# A Minibinder Against a Bacillus DUF2750 Protein

The target is a DUF2750 domain-containing protein from an unclassified Bacillus, and the sequence used may represent a single domain. The binding site comprises an exposed strand, neighboring loops and part of a helix.

Target sequence: MNKKENEAIINQEPHIRYEYFVKKVCECEEVWILFKDSSAAIVDADGNTRFPFFPEKESAETFAVGSEFRAESIDMDNFINGWLKQMKIDGIKPSIFPNGKNMTIVEVDVLLRDLKKELESN

Starting binder, 67 residues: MIKGVFFIDTDDPEKALRAIEMLFKKGLATFEDGVESLKLYVVMQGLSEKEYEELLKKVEEIYKRLQ

In silico complex, binder last:
């Protein structure tokens, strides 16, 4: 993956970035989060909190540029069976591939369906 | 329960201030956490030191009002 291609995807519409995320994390079997002393969440103007997930290390690093947060990977099994399962229990929705302006916010069950479908296509 | 410093993913500073206000109201952030969240927002949006100082005053006013 070259930097120009990564920068181009970051600037695409949220639904294009969502499709890229699903394909990329299934291809690489890892998901990227931002971590300092704990994983970082996003808050919106209504007070809703969401966990951000990124398809690649570079995407996470670009989002958090200038901060003390670092990109860390989680494997696909831990993402599906650990993170997403717990987030559904807690009522916390995933934020897929935020770029500083917008993101896709998805129900956990919808994301799980899309991930499982992508994994089965190969 | 998520607590502490949060990312704020908006290019609208008024929405960012409301997000920080909600953190205080919900008990998800101390004043110090709210200020750190603002600093993070300022860095990530590329705002100036002057813009940071103006927003910080508003965060301080929000916190005092909620006490």
């Amino acid at each position: 993956m070259n930097k120009k291609e990564n920068e181009a995807i970051i600037n695409q519409e949220p639904h294009i970035r969502y499709e890229y995320f699903v394909k990329k994390v299934c291809e690489c079997e890892e998901v990227w989060i931002l971590f300092k002393d704990s994983s970082a969440a996003i808050v919106d103007a209504d007070g809703n909190t969401r966990f951000p997930f990124f398809p690649e290390k570079e995407s996470a690093e670009t989002f958090a540029v200038g901060s003390e947060f670092r990109a860390e990977s989680i494997d696909m099994d831990n993402f599906i069976n650990g993170w997403l399962k717990q987030m559904k229990i807690d009522g916390i929705k995933p934020s897929i591939f935020p770029n500083g302006k917008n993101m896709t916010i998805v129900e956990v069950d919808v994301l799980l369906r899309d991930l499982k479908k992508e994994l089965e296509s190969n | 329960m998520i607590k502490g410093v949060f990312f704020i993913d908006t290019d609208d500073p008024e929405k960012a201030l409301r997000a920080i206000e909600m953190l205080f109201k919900k008990g998800l952030a101390t004043f110090e956490d709210g200020v750190e969240s603002l600093k993070l927002y300022v860095v990530m949006q590329g705002l100036s030191e002057k813009e940071y100082e103006e927003l910080l005053k508003k965060v301080e006013e929000i916190y005092k009002r909620l006490q």

The binder's N-terminal loop runs along the target strand, where its Phe7 makes backbone hydrogen bonds to target Ala41 and Val43. Its first helix lies over target residues 43 to 47, and its second reaches target Phe63, Gly66 and Phe69. All structures and effects come from comparing computer predictions, and none is measured. Each step mutates the parent sequence, meaning the best design so far.

## Leu28 to Gln and Val43 to Leu

Predicted affinity rises. Binder Leu28, a loop residue, only grazes target Thr49, whereas the glutamine amide forms a hydrogen bond with it. In the second helix, the longer Leu43 keeps the contact with target Gly66 and adds Ser67. Either mutation could be responsible, and both enter the parent sequence.

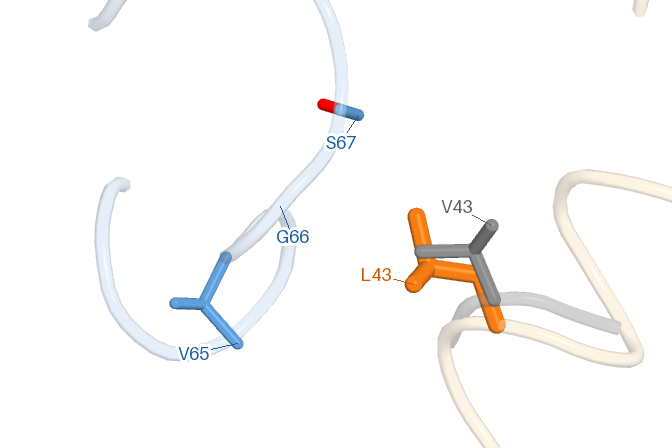
Binder Val43 to Leu beside target Val65, Gly66 and Ser67, with the old side chain gray, the new one orange and target residues blue. Here and below, any dashes link polar atoms that lie close in one sampled model; the description keeps to bonds found in a majority of the models.

## Phe6 to Leu and Ala19 to Gly

Predicted affinity falls sharply, and the model cannot place the binder reliably. In the parent sequence, Phe6 rests on target Ala41 and Val43, while Ala19, in the first helix, touches target Val43 and Asp44. Both mutations remove nonpolar surface from this patch, and glycine may also loosen the helix.

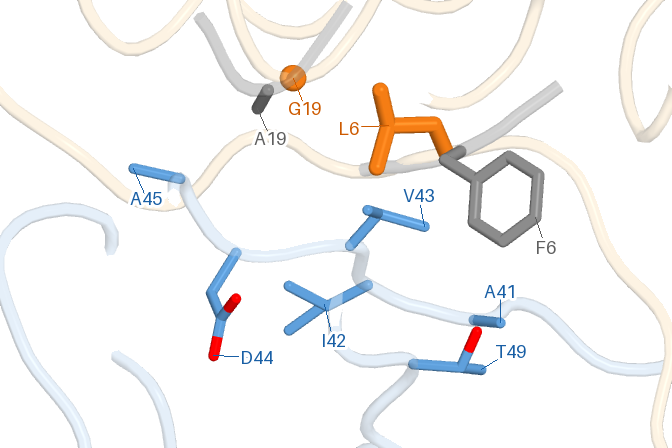
Phe6 to Leu and Ala19 to Gly, with target residues 41 to 45 and Thr49.

## Phe6 to Tyr and Leu23 to Phe

The predicted effect is strongly negative, leaving no dependable complex. Both original side chains touch target Val43. An added hydroxyl and a bulkier ring may crowd this nonpolar spot, although their contributions cannot be separated.

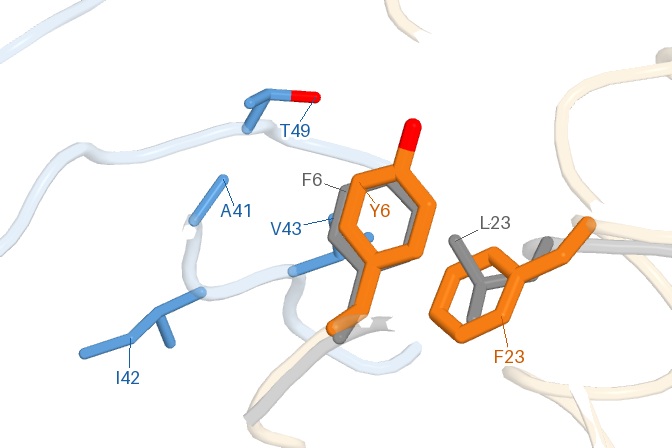
Phe6 to Tyr and Leu23 to Phe near target Ala41, Val43 and Thr49.

## Phe6 to Trp

This mutation lowers predicted affinity greatly. The indole keeps target Ala41 and Val43 and also reaches Ile42 and Thr49. Elsewhere, binder Asp9 gains a backbone hydrogen bond to target Val43 but leaves Gly100, and binder Phe7 loses target Ala64. In this parent sequence, the larger ring seems to shift the whole loop.

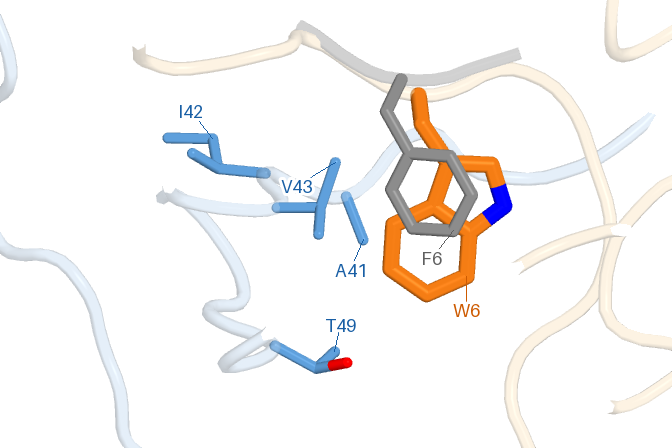
Phe6 to Trp against target Ala41, Ile42, Val43 and Thr49.

## Phe6 to Leu

Predicted affinity again falls steeply, with no reliable binding mode. Leucine alone is therefore enough to do the damage seen alongside Gly19. It is hydrophobic, but probably cannot cover target Ala41 and Val43 as a flat ring does.

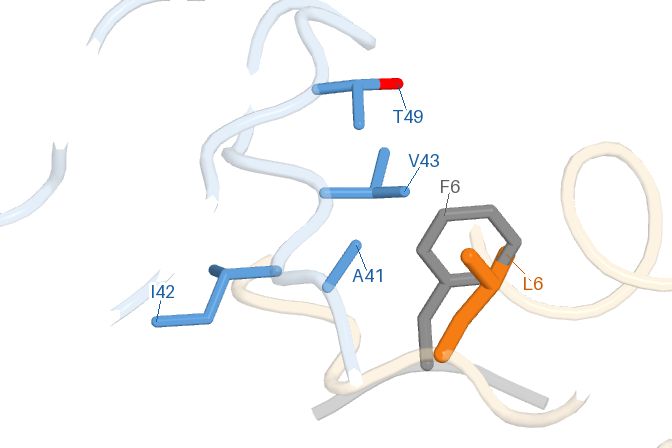
Phe6 to Leu beside target Ala41, Ile42, Val43 and Thr49.

## Ile8 to Ala and Met22 to Phe

The pair has a large negative predicted effect, and the binder's placement becomes uncertain. Ile8 only brushes target Val43, so its side chain may matter more for supporting the binder's own loop. Met22, in the first helix, lies against target Asp46 and Gly47, where a rigid ring may fit less easily than a flexible chain.

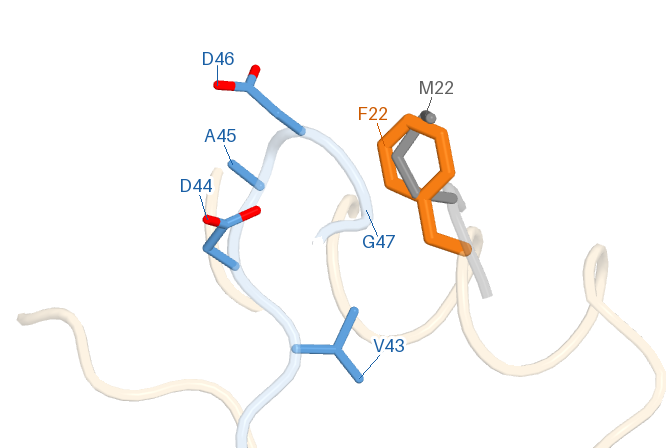
Met22 to Phe near target residues 43 to 47.

## Lys26 to Glu and Ala29 to Ile

Predicted affinity falls. Lys26, in the first helix, touches target Gly47 and hydrogen-bonds to its backbone. Glutamate cannot donate such a bond and makes no lasting contact, perhaps also because target Asp44 and Asp46 make the area acidic. Binder loop position 29 has no stable contact before or after, so the lysine is the likelier loss.

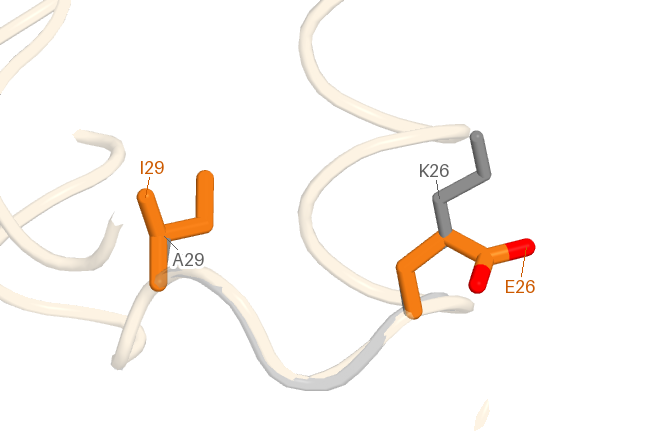
Lys26 to Glu and Ala29 to Ile, with the old binder overlaid on the new pose and no target residue near enough to draw.

## Phe7 to Leu and Ile8 to Met

The predicted effect is severely negative, and no trustworthy complex emerges. Phe7 normally occupies a hydrophobic pocket lined by target Leu34, Ala40, Ile42, Phe63, Ala64 and Phe69. Leucine probably underfills it, while methionine gives up the beta branching that favors an extended backbone at position 8.

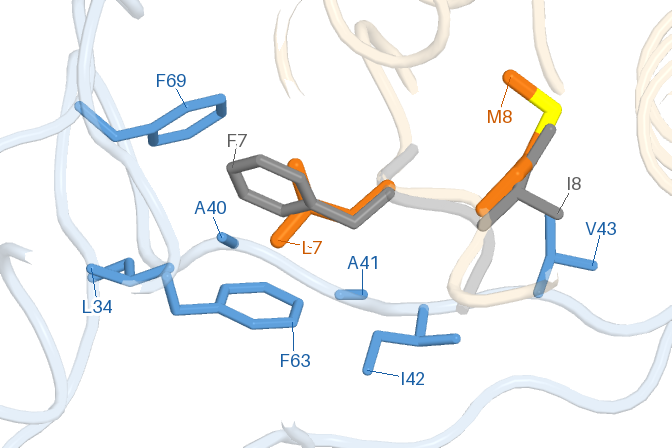
Phe7 to Leu and Ile8 to Met among target Leu34, Ile42, Val43, Phe63 and Phe69.

## Leu23 to Phe and Gln45 to Val

Predicted affinity drops a long way. Phe23 touches target Val43 just as leucine does. In the second helix, valine cannot reproduce the hydrogen bond from Gln45 to the backbone of target Gly100, and binder Asp9 loses that residue too. Detachment from this target loop may contribute, as may crowding by the new ring.

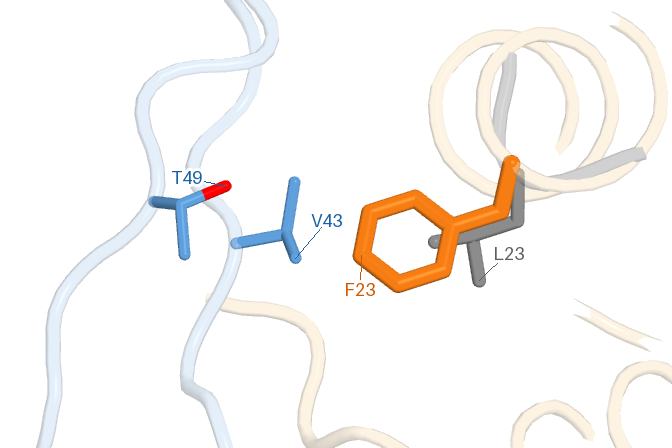
Leu23 to Phe near target Val43 and Thr49, with the old binder overlaid on the new pose.

## Ala19 to Val

The predicted effect is positive. Valine keeps the contact with target Val43 and exchanges Asp44 for Ala45, so its extra methyl groups plausibly find a better nonpolar match. Binder Asp9 gives up its hydrogen bond to target Gly100 and pairs with the backbone of target Val43, though that exchange also occurs in unfavorable variants. Val19 joins the parent sequence.

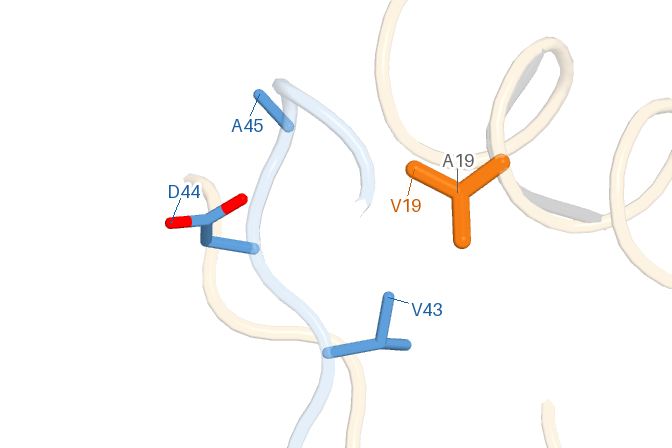
Ala19 to Val beside target Val43, Asp44 and Ala45, with the old binder overlaid on the new pose.

## Thr10 to Ser

Predicted affinity is essentially unchanged. Either residue at this loop position merely skims target Ala45, so the threonine methyl appears to contribute little. The parent sequence keeps Thr10.

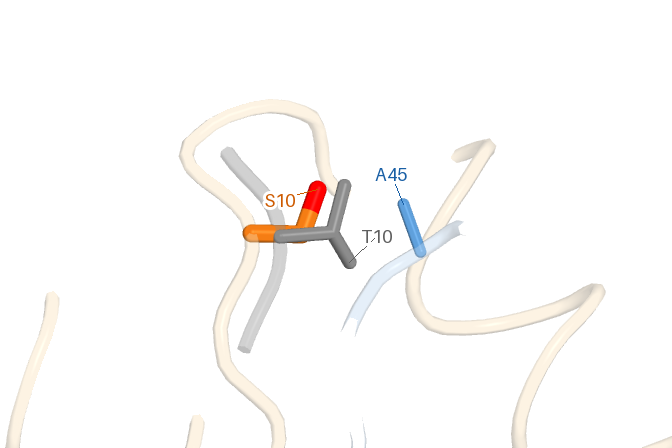
Thr10 to Ser next to target Ala45.

## Leu43 to Phe

The predicted effect is neutral. The binder's new ring contacts target Val65 in place of Gly66, apparently trading one surface contact for a comparable one. Leu43 stays.

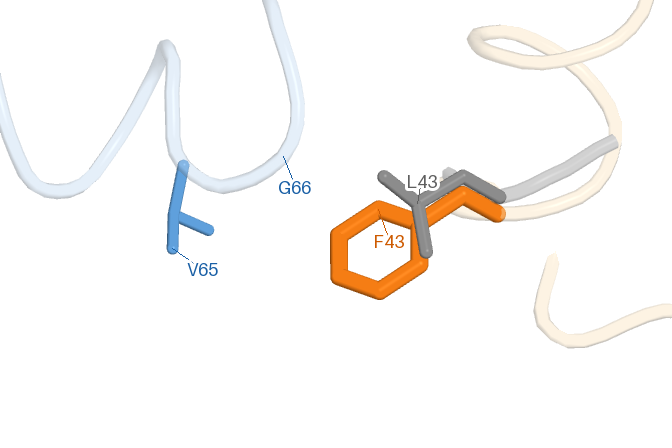
Binder Leu43 to Phe beside target Val65 and Gly66.

## Phe6 to Tyr and Phe7 to Asn

Predicted affinity collapses, and the model settles on no convincing arrangement. Asparagine offers a small polar amide to the pocket formed by target Ile42, Phe63 and Phe69, which is probably costly. Tyr6 may add to the penalty.

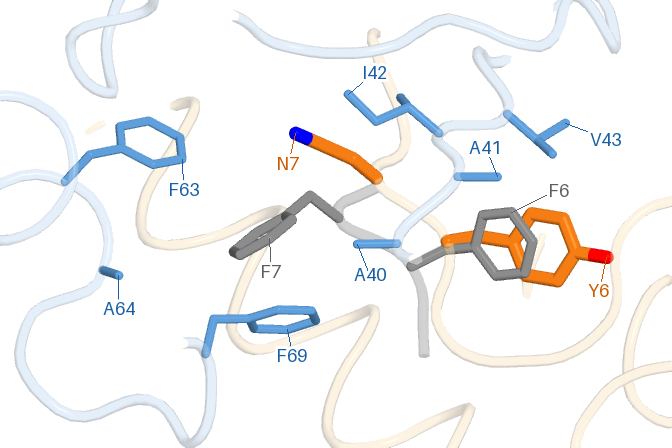
Phe6 to Tyr and Phe7 to Asn, with target Ala41, Ile42, Val43, Phe63 and Phe69.

## Phe6 to Ile and Phe7 to Gln

Here too the predicted effect is strongly negative, with the binder's position unresolved. Both rings that grip the target strand are gone. Glutamine is longer than asparagine but still polar, and isoleucine likely shares leucine's shortcomings over target Ala41 and Val43.

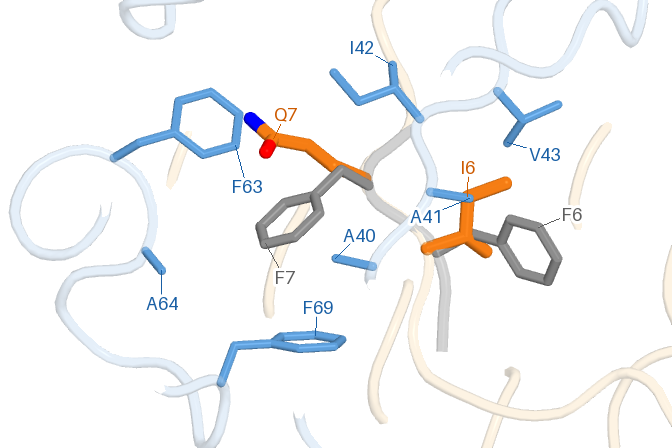
Phe6 to Ile and Phe7 to Gln, overlaid on the earlier design's pose near target Ala41, Val43, Phe63 and Phe69.

## Asp9 to Gln

Predicted affinity falls substantially. Glutamine retains the backbone hydrogen bond to target Val43 and leaves Asp44, but it hydrogen-bonds to the backbone of target Gly100 and Lys101 and touches Met103. These seemingly useful contacts do not explain the loss.

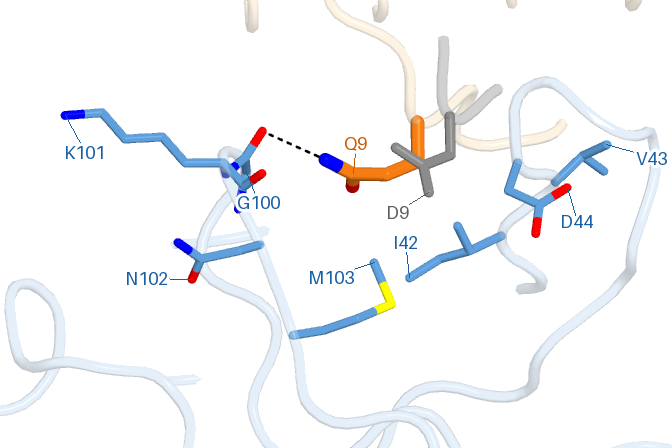
Asp9 to Gln between target residues 42 to 44 and 100 to 103.

## Phe6 to Trp and Phe7 to Trp

Together these mutations raise predicted affinity. Trp6 covers target Ala41 and Val43 and extends to Thr49. Trp7 preserves the backbone pairing and the contacts with target Ile42, Phe63 and Phe69, losing Ala40 but adding Ala41, Ala64 and Ser67. The larger indole probably fills the pocket more completely.

Trp6 alone is unfavorable in the earlier parent sequence, so its value seems to depend on Trp7, Val19 or both. Because Trp7 is never tested alone, the gain belongs to the pair, and both are carried forward.

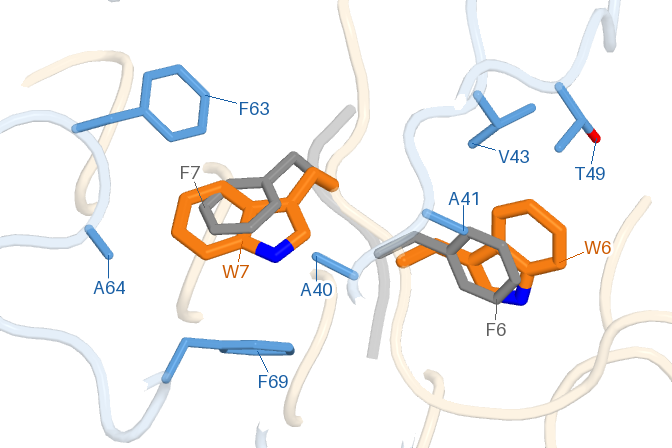
Phe6 to Trp and Phe7 to Trp against target Ala41, Val43, Thr49, Phe63, Ala64 and Phe69.

## Asp9 to His and Leu43 to Val

Predicted affinity holds about level. His9 keeps the backbone hydrogen bond to target Val43 and adds a contact with Met103, while the shortened binder residue 43 withdraws from target Gly66 and Ser67. The changes may offset each other, or both may be minor. Neither is retained.

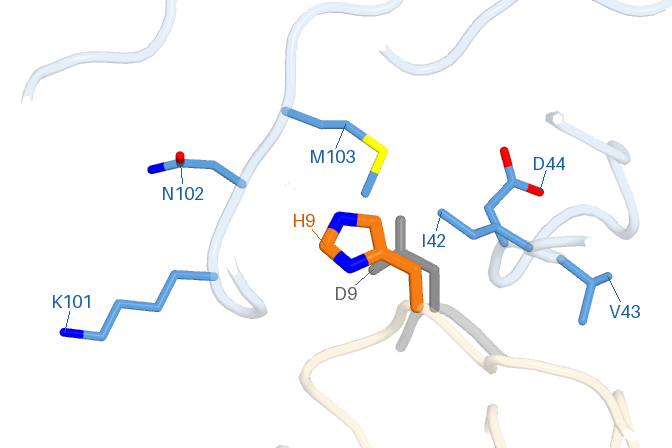
Asp9 to His near target Val43, Asp44, Lys101 and Met103.

## Trp7 to Val

The predicted effect is large and negative. Valine maintains the backbone hydrogen bonds and still touches target Ile42 and Phe63, but loses side-chain contact with Ala41, Ala64, Ser67 and Phe69. Strand pairing apparently cannot compensate for a poorly filled pocket.

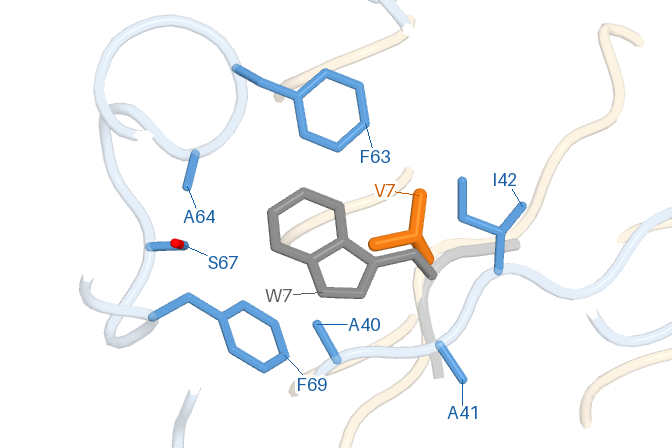
Trp7 to Val among target Ile42, Phe63, Ala64, Ser67 and Phe69.

## What the Target Favors

The best design carries Trp6, Trp7, Val19, Gln28 and Leu43. Its interface is modelled with confidence, and its predicted affinity is far above that of the starting binder.

Final sequence: MIKGVWWIDTDDPEKALRVIEMLFKKGQATFEDGVESLKLYVLMQGLSEKEYEELLKKVEEIYKRLQ

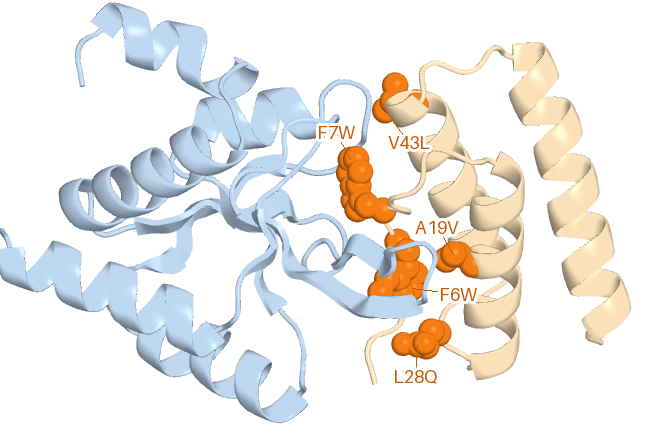
The final complex, with the target pale blue, the binder pale orange and side chains that differ from the start as orange spheres.

The predictions favor an extended binder segment whose residues 7 and 9 pair with the target backbone at Ala41 and Val43. Binder position 7 needs a large aromatic side chain for the pocket around target Ile42, Phe63 and Phe69. Position 6 favors a ring over target Ala41 and Val43, either phenylalanine or, in the company of Trp7 and Val19, tryptophan. At position 19, valine suits target Val43 and Ala45 better than alanine does. Binder positions 10 and 43 are more permissive.

The predictions argue against aliphatic residues at position 6, small or polar ones at position 7, and glutamine at position 9. Tyr6, Phe22, Phe23, Glu26, Val45 and replacements for Ile8 appear only in unfavorable combinations, so they warrant caution without individual blame. Added contacts alone do not ensure higher predicted affinity.